# Stepwise mutation of a minibinder against a bacterial chaperone

The surface covered by this binder centered on a β-strand of a molecular chaperone from Gammaproteobacteria, together with nearby loops. The strand offered backbone groups for hydrogen bonding and a mixture of hydrophobic and polar side chains. Every structure and binding outcome described here came from computation, and none from experiment.

Target sequence: MELIAMYKWIMHKWTVLLLLSLTCLSAHAFKVEPMSMEMTPLGKRAQMTMRVENSSTEPLTVELSPVFMTMNEYGKETTTPADDELLVIPVTAIIEPGRSQSIMVRYLGDPSITESKAFRIAVKQVKVQRASSNQGQVSLLLQFNTLINVRPQNTASQLEIKSIEPNNKNNKWVLEVLNSGNSYGRLTNTTWKISDGKKSTYLKGVEIAKRIPGTLVLPYSTRFFEMQPLENYNVETLSIEIEQDQ

Starting binder, 63 residues: MKIEIPEMNIIIYISDDDYDTIKSKGKAGKEQFEKIIEEVRENFEEYADEIIEAIKEELEDLV

Predicted structure:
Amino acid sequence: MELIAMYKWIMHKWTVLLLLSLTCLSAHAFKVEPMSMEMTPLGKRAQMTMRVENSSTEPLTVELSPVFMTMNEYGKETTTPADDELLVIPVTAIIEPGRSQSIMVRYLGDPSITESKAFRIAVKQVKVQRASSNQGQVSLLLQFNTLINVRPQNTASQLEIKSIEPNNKNNKWVLEVLNSGNSYGRLTNTTWKISDGKKSTYLKGVEIAKRIPGTLVLPYSTRFFEMQPLENYNVETLSIEIEQDQ
Amino acid sequence: MKIEIPEMNIIIYISDDDYDTIKSKGKAGKEQFEKIIEEVRENFEEYADEIIEAIKEELEDLV
């Protein structure tokens, strides 16, 4: 009897632990995949598919709108409507709990562009049941801004670090990155050769991206990035050469 | 109002009425701020910590 009672007590503890671990599982209520894609102005890659997933217990209503995007040297975006350059279908959807919606994206703009163009598809959550008169209730909505780069054939980025300076305010380095090429570039697609004249090392762009929020440099543009310093290097003596991964 | 999380490509929208309530400070402002934080915890589990951090960074000084 004592062994049977102990076994039941132990089984109940494991059952409680299992139930607690299940309650700790995070369910992503709203997800867009992929968050970034490359298209071409012509051919098979002039049309691509996205997915919007609803893993919550409530219906999810979304509106989708394409915008053309430009960026200043500090990464601040300016957008304009791009409904005439990107076709997005559907433009609205109600996604039932646990379901997903496929989104068709097609480039309709100028097929003869000579440099890459950047767009976003804004996937904005909409509250459909705003018929309640209680406007003082908290209503928090998410928008995912996917990135679409439309890149013509025979275009390339040409990334160069023009300067590295310390920022005295926050103990970070400010990198000036020039893209003199006619395609967008991503620092995550690069390998950096770091040298101080006596020793050198290589960093993959993924490991560098952990130190830098954001990695996109549009064609024919300069962008400043704030970077966590490299611990074993002095900013005054180091040089960094960017090698493009192809 | 909107709060951008560029590294995640997320924008958070808070109504202008809620933002004005938070800016008014005092008890009502604190209650509205806490209500927004709780709504994030209830609805955006995987992203909740990042969203809460962004909201705090933008609005916590107002309460």

In the starting model, the binder's second strand paired with the target through backbone hydrogen bonds from binder Asn9, Ile11 and Tyr13 to target Asn145, Gln143 and Leu141. The binder's second and third helices covered target Val138, Leu140, Leu142 and Phe144. At each step, a script mutated the best design so far, called the incumbent, and the variant was compared with it. Mutations always refer to binder residues.

Step 1. Tyr13His left predicted affinity about as it was. On the binder's pairing strand, tyrosine had rested against target Lys124 and Gln143, with a backbone hydrogen bond to Leu141 and another hydrogen bond to Gln143. Histidine kept these bonds and lay against Lys124 and Leu141, suggesting that a smaller polar ring could do the same job. The starting design remained the incumbent.

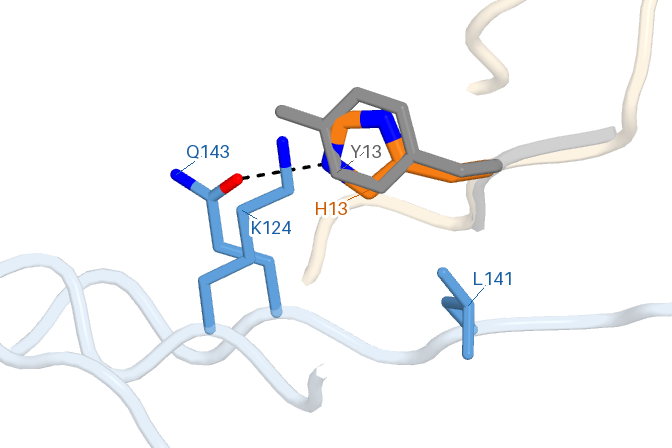
Tyr13His beside target Lys124, Leu141 and Gln143, with the old side chain in gray, the new one in orange and target residues in blue. In every panel, a dashed line is a polar contact in that particular model; a bond that most other predictions lack is treated as absent in the text.

Step 2. For Asn43Arg, the computed binding call was an improvement. Asparagine, on the binder's second helix, had only grazed target Ala29, whereas the longer arginine hydrogen-bonded to the backbone of target Leu140. That bond plausibly outweighed the hydrophobic contacts lost at binder Phe44, Tyr47 and Ile51. The variant became the incumbent.

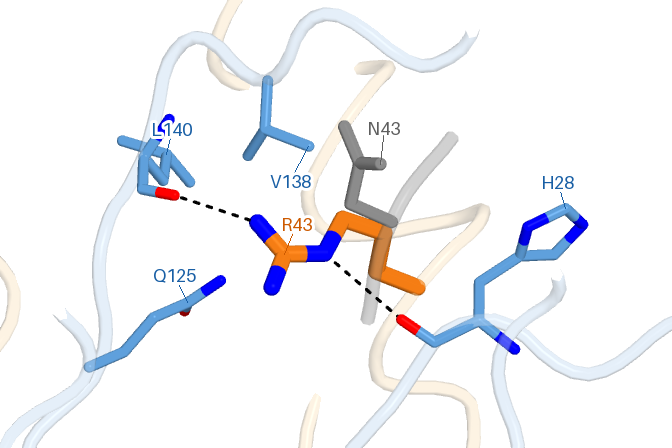
Asn43Arg with target His28, Gln125, Val138 and Leu140.

Step 3. Once Phe44Ile was introduced, the predicted interaction weakened sharply. Phenylalanine, in the loop after the binder's second helix, had leaned on target Leu142. The variant could not be placed reliably on the target, so its contacts were unknown. Since isoleucine is also hydrophobic, the size or flat shape of the ring may have been what mattered. The incumbent stayed.

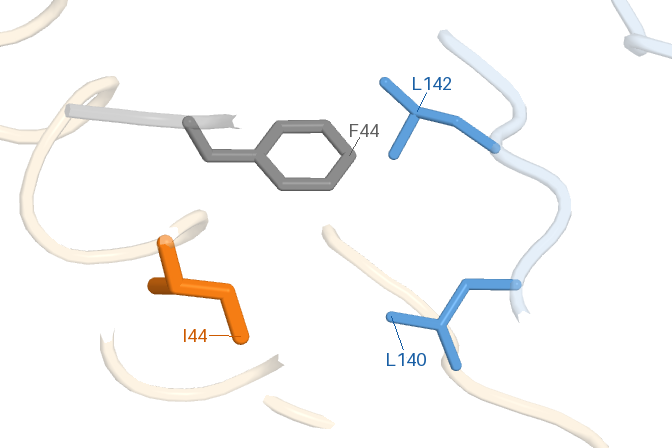
Phe44Ile, overlaid on the incumbent's pose, with target Leu140 and Leu142.

Step 4. Ile10Val+Ile11Gln+Arg43Tyr was predicted to be unfavorable. Binder Ile10 had touched target Phe144, Ile11 had paired with Gln143, and Arg43 had bonded to the Leu140 backbone. No trustworthy model of the new complex emerged. Giving up the arginine might have contributed, but the three changes could not be separated, and all were discarded.

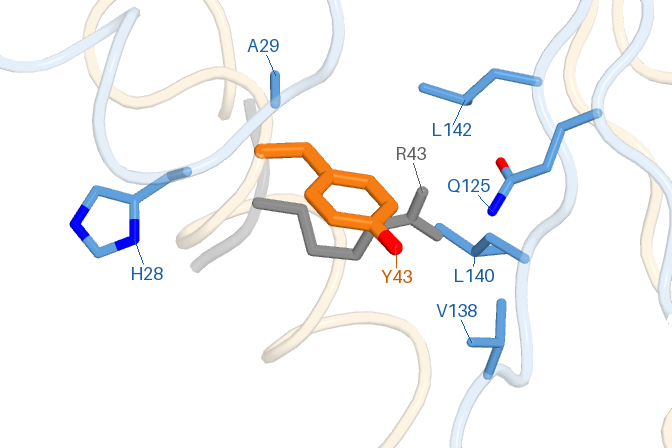
Arg43Tyr with nearby target residues, including Gln125, Val138, Leu140 and Leu142.

Step 5. Ile11Thr+Tyr13His+Arg43Gly made for a better predicted binder. Threonine, a β-branched residue well suited to strands, preserved the pairing with target Gln143 and added a hydrogen bond to Asn145. His13 retained the tyrosine's contacts, while Gly43 gave up the bond to target Leu140 and merely brushed Ala27, His28 and Ala29. The threonine's new bond was a plausible source of the gain, although it was not tested alone. All three mutations were carried forward.

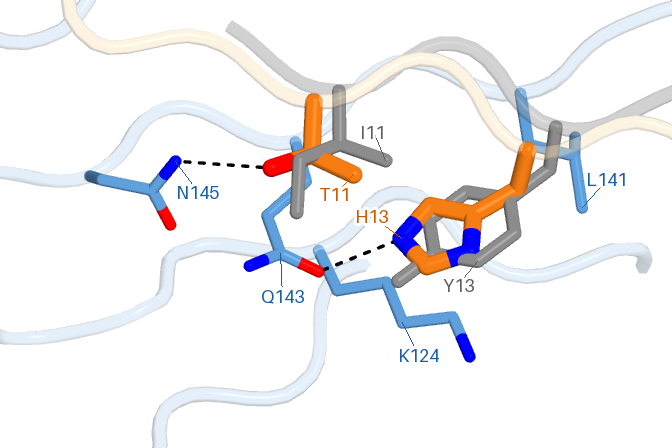
Tyr13His and Ile11Thr with target Lys124, Leu141, Gln143 and Asn145.

Step 6. The Glu7Asp+Asn9Leu+Phe44Tyr variant's modelled affinity was lower than the incumbent's. Loop residue Glu7 had scarcely reached target Pro213, whereas Asp7 formed a salt bridge with Arg223 and a backbone hydrogen bond to Arg120. Tyr44 kept target Leu142 and added His28, Ala29 and a hydrogen bond to Gln125. However, Leu9 lost the asparagine's hydrogen bond to target Arg120, and binder Ile10 and Ile36 slipped off target Leu142 and Leu140, respectively. These losses may have outweighed the additions, and the incumbent was kept.

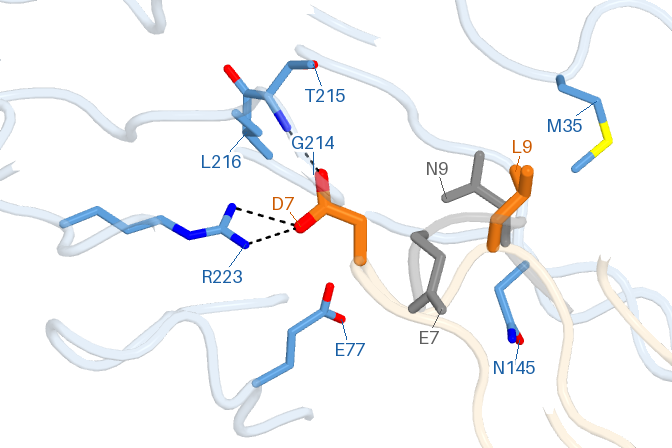
Asn9Leu and Glu7Asp with nearby target residues, including Met35, Asn145, Gly214 and Arg223.

Step 7. Thr11Lys+Ile36Leu+Glu39Arg greatly weakened predicted affinity, and the variant had no dependable bound position. Binder Thr11 had bonded to target Asn145, and on the second helix Ile36 had covered Leu140 while Glu39 hydrogen-bonded to Ser139 and the Leu140 backbone. Arginine cannot accept hydrogen bonds as glutamate does, which offered one possible explanation among three simultaneous changes. None was retained.

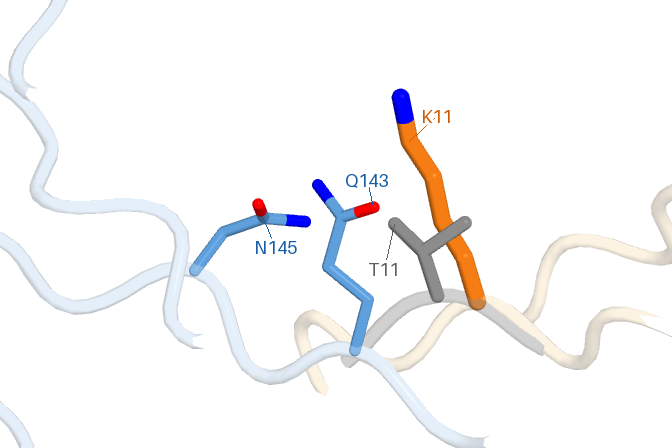
Thr11Lys with target Gln143 and Asn145.

Step 8. For Ile12Thr+Glu39Trp+Glu45Asp, the computed call was much weaker binding, again with an uncertain pose. Binder Ile12 had sat against target Leu140, while Glu45, on the third helix, had made no lasting contact. A more polar residue at 12 or a bulky ring replacing the hydrogen-bonding Glu39 could each have disturbed the region around Leu140. The incumbent stood.

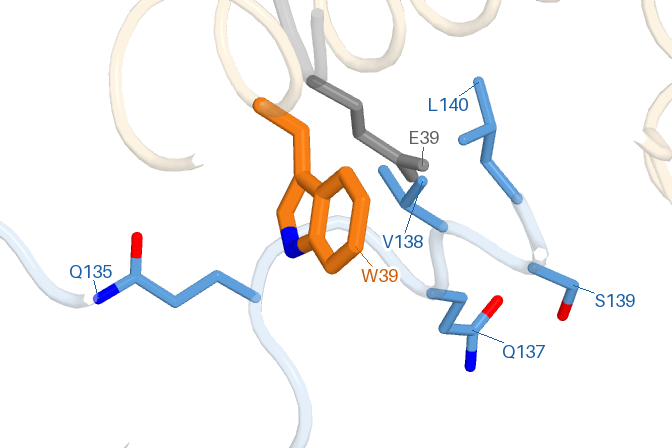
Glu39Trp with target Gln135, Gln137, Val138, Ser139 and Leu140.

Step 9. With Phe44Trp in place, the predicted interaction persisted essentially unaltered. The larger ring kept target Leu142 and extended to His28, Ala29 and Phe30, while binder Ile36 lost touch with Leu140. The site evidently had room for another aromatic residue, but wider contact brought no clear benefit. The mutation was not adopted at this step.

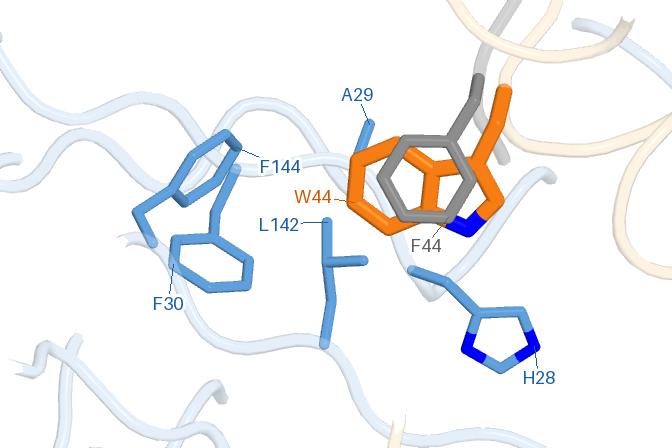
Phe44Trp with target His28, Ala29, Phe30, Leu142 and Phe144.

Step 10. Asn9Asp+Ile12Leu+Phe44Trp was favorable in the prediction. Asp9 kept the backbone pairing with target Asn145, lost contact with Met35, and turned the hydrogen bond to Arg120 into a salt bridge. Leu12 made only light contact with target Leu140 through Leu142, and Trp44 lay against His28 and Leu142. Because tryptophan alone had been neutral, the charge pair was an attractive explanation, though an unproven one. This variant became the incumbent.

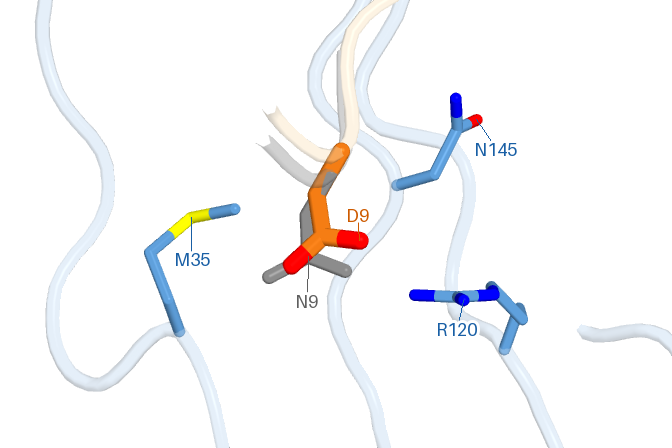
Asn9Asp with target Met35, Arg120 and Asn145.

Step 11. Against the target, Glu39Leu made for a worse predicted binder. Leucine touched target Val138 but could not reproduce the glutamate's hydrogen bonds to the Ser139 side chain and the backbone of Ser139 and Leu140. Binder Ile36 also left Leu140, and new contacts from binder Asp18, Lys35 and Trp44 did not compensate. This single mutation suggested that the exposed polar groups of the target loop were better served by a hydrogen-bonding partner. Glu39 was kept.

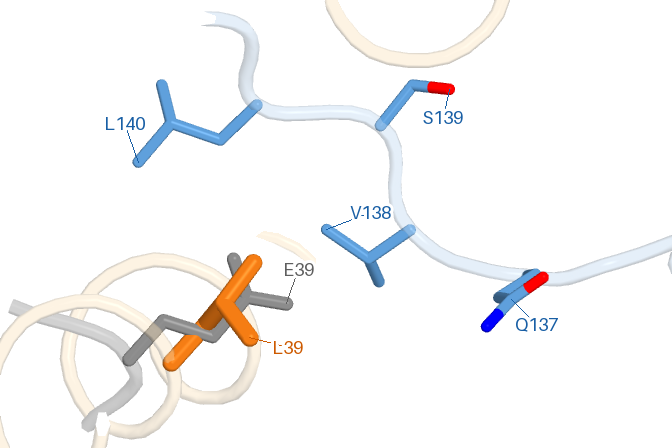
Glu39Leu with target Gln137, Val138, Ser139 and Leu140.

Step 12. The Ile10Ala variant's computed affinity was higher than the incumbent's. Isoleucine had touched target Leu142 and Phe144, and alanine reached only Phe144. Elsewhere, binder Met8 met Phe144, His13 settled against Gln143, and Asp18 bonded to the Ser139 backbone. Removing bulk may have let the binder seat more comfortably along the target strand. Ala10 was carried forward.

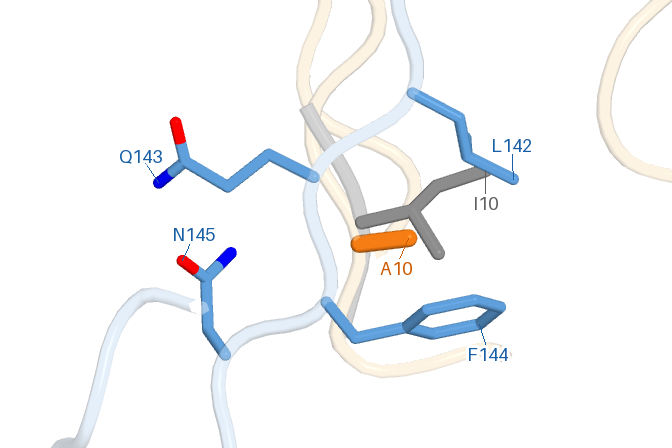
Ile10Ala with target Leu142, Gln143, Phe144 and Asn145.

Step 13. Gly43Arg improved predicted affinity. Glycine had by now formed a backbone hydrogen bond with target Ala29. Arginine exchanged this for the bond to the Leu140 backbone seen in step 2, despite coming near the like charge of target Arg130. Arginine also favors helices more than glycine does. The result hinted that step 5 had gained in spite of its glycine, and Arg43 rejoined the incumbent.

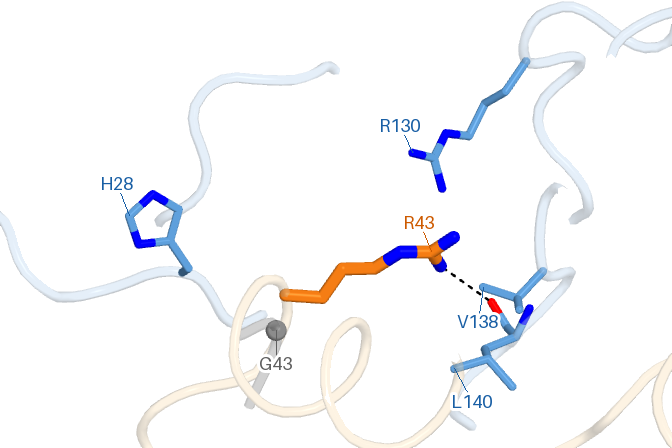
Gly43Arg with target His28, Arg130, Val138 and Leu140.

Step 14. For Met8Leu+Ser15Gly+Asp61Pro, the modelled call was improved binding. In the loops flanking the binder's pairing strand, Leu8 touched target Phe144 more lightly than methionine had, and Gly15 kept the serine's backbone bond to Ser139. Position 61, near the end of the third helix, had no persistent target contact before or after. Binder Lys35 and Ile51 gained contact with target Val138 and Leu142, respectively, but the mutated residues' own contacts did not explain the result. All three were adopted.

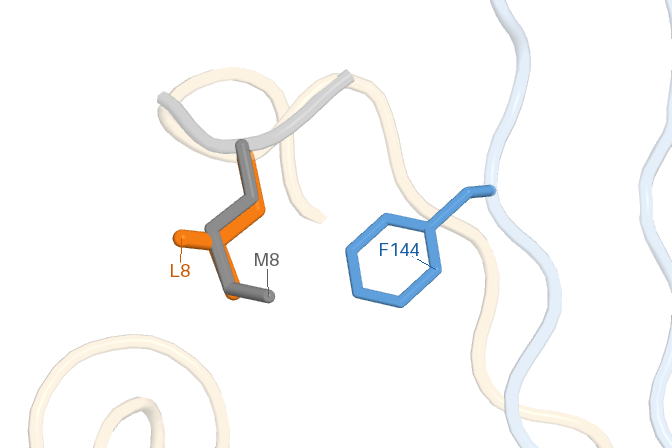
Met8Leu with target Phe144.

Step 15. Once Asp9Asn+His13Tyr+Trp44Phe was introduced, the predicted interaction weakened. Among these reversions to starting residues, Asn9 gave up the salt bridge to target Arg120, Tyr13 kept the histidine's hydrogen bonds, and Phe44 held Leu140 and Leu142 but lost Leu141. Binder Thr11 also lost its packing against target Gln143. Earlier single swaps at 13 and 44 had been neutral, which pointed toward the salt bridge, though those tests used different backgrounds. The incumbent was retained.

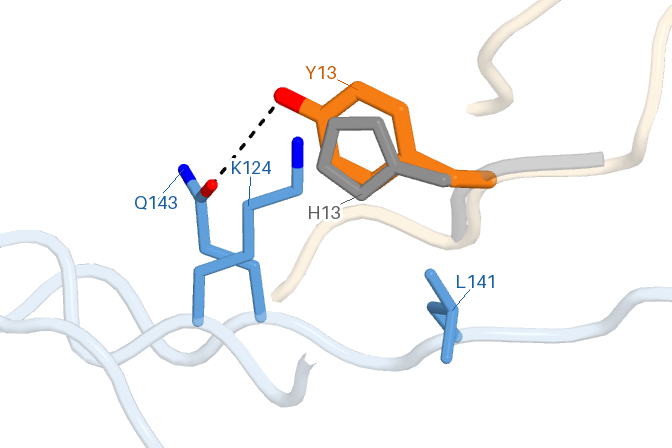
His13Tyr with target Lys124, Leu141 and Gln143.

Step 16. Ala10Val+Lys35Tyr+Glu39Asp was predicted to be strongly unfavorable. Val10 added contact with target Leu142, as the earlier isoleucine had. On the second helix, Tyr35 lay against target Gln137 but lost the lysine's bond to the Gly136 backbone and its contact with Val138. The shorter Asp39 hardly reached Leu140, giving up the glutamate's bond to Gln137 and contact with Val138. Binder Gly15 and Asp18 also lost their bonds to Ser139. The hold on this target loop appeared to have loosened, though no single mutation could be blamed, and the variant was discarded.

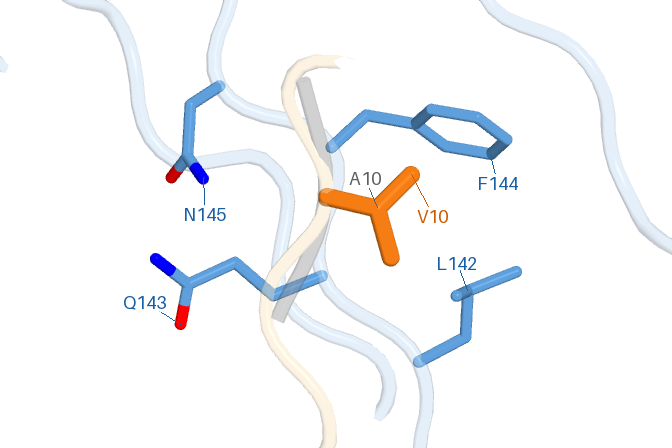
Ala10Val with target Leu142, Gln143, Phe144 and Asn145.

The incumbent from step 14 was the best design overall, with a confidently modelled interface and far better predicted binding than the start. It carried Met8Leu+Asn9Asp+Ile10Ala+Ile11Thr+Ile12Leu+Tyr13His+Ser15Gly+Asn43Arg+Phe44Trp+Asp61Pro.

Final binder: MKIEIPELDATLHIGDDDYDTIKSKGKAGKEQFEKIIEEVRERWEEYADEIIEAIKEELEPLV

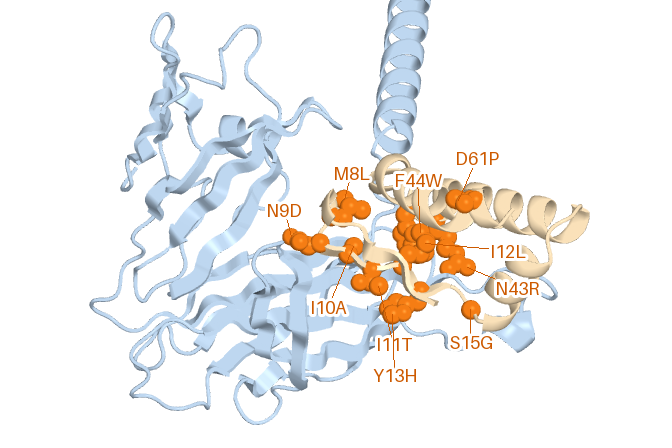
The final complex, with the target in pale blue, the binder in pale orange and side chains that differ from the start as orange spheres.

For this target, the predictions favored a binder strand paired with target Ser139 through Asn145 by the backbone of binder positions 9, 11, 13 and 15. Along it, they favored a small residue at 10 against target Phe144 and accepted histidine or tyrosine at 13. Aspartate at 9 facing target Arg120, threonine at 11 reaching Asn145 and leucine at 12 against Leu140 also belonged to the best design, although each arrived with other changes.

Beside the strand, the predictions favored glutamate at binder position 39 to hydrogen-bond with the target loop, arginine at 43 to reach the Leu140 backbone, and phenylalanine or tryptophan at 44 over Leu142. Binder Asp18, Lys35, Ile36, Tyr47 and Ile51 completed the modelled interface. The clearest choices to avoid were isoleucine at 44, leucine at 39 and a return to bulky isoleucine at 10, and every variant that replaced Glu39 was predicted to bind less well.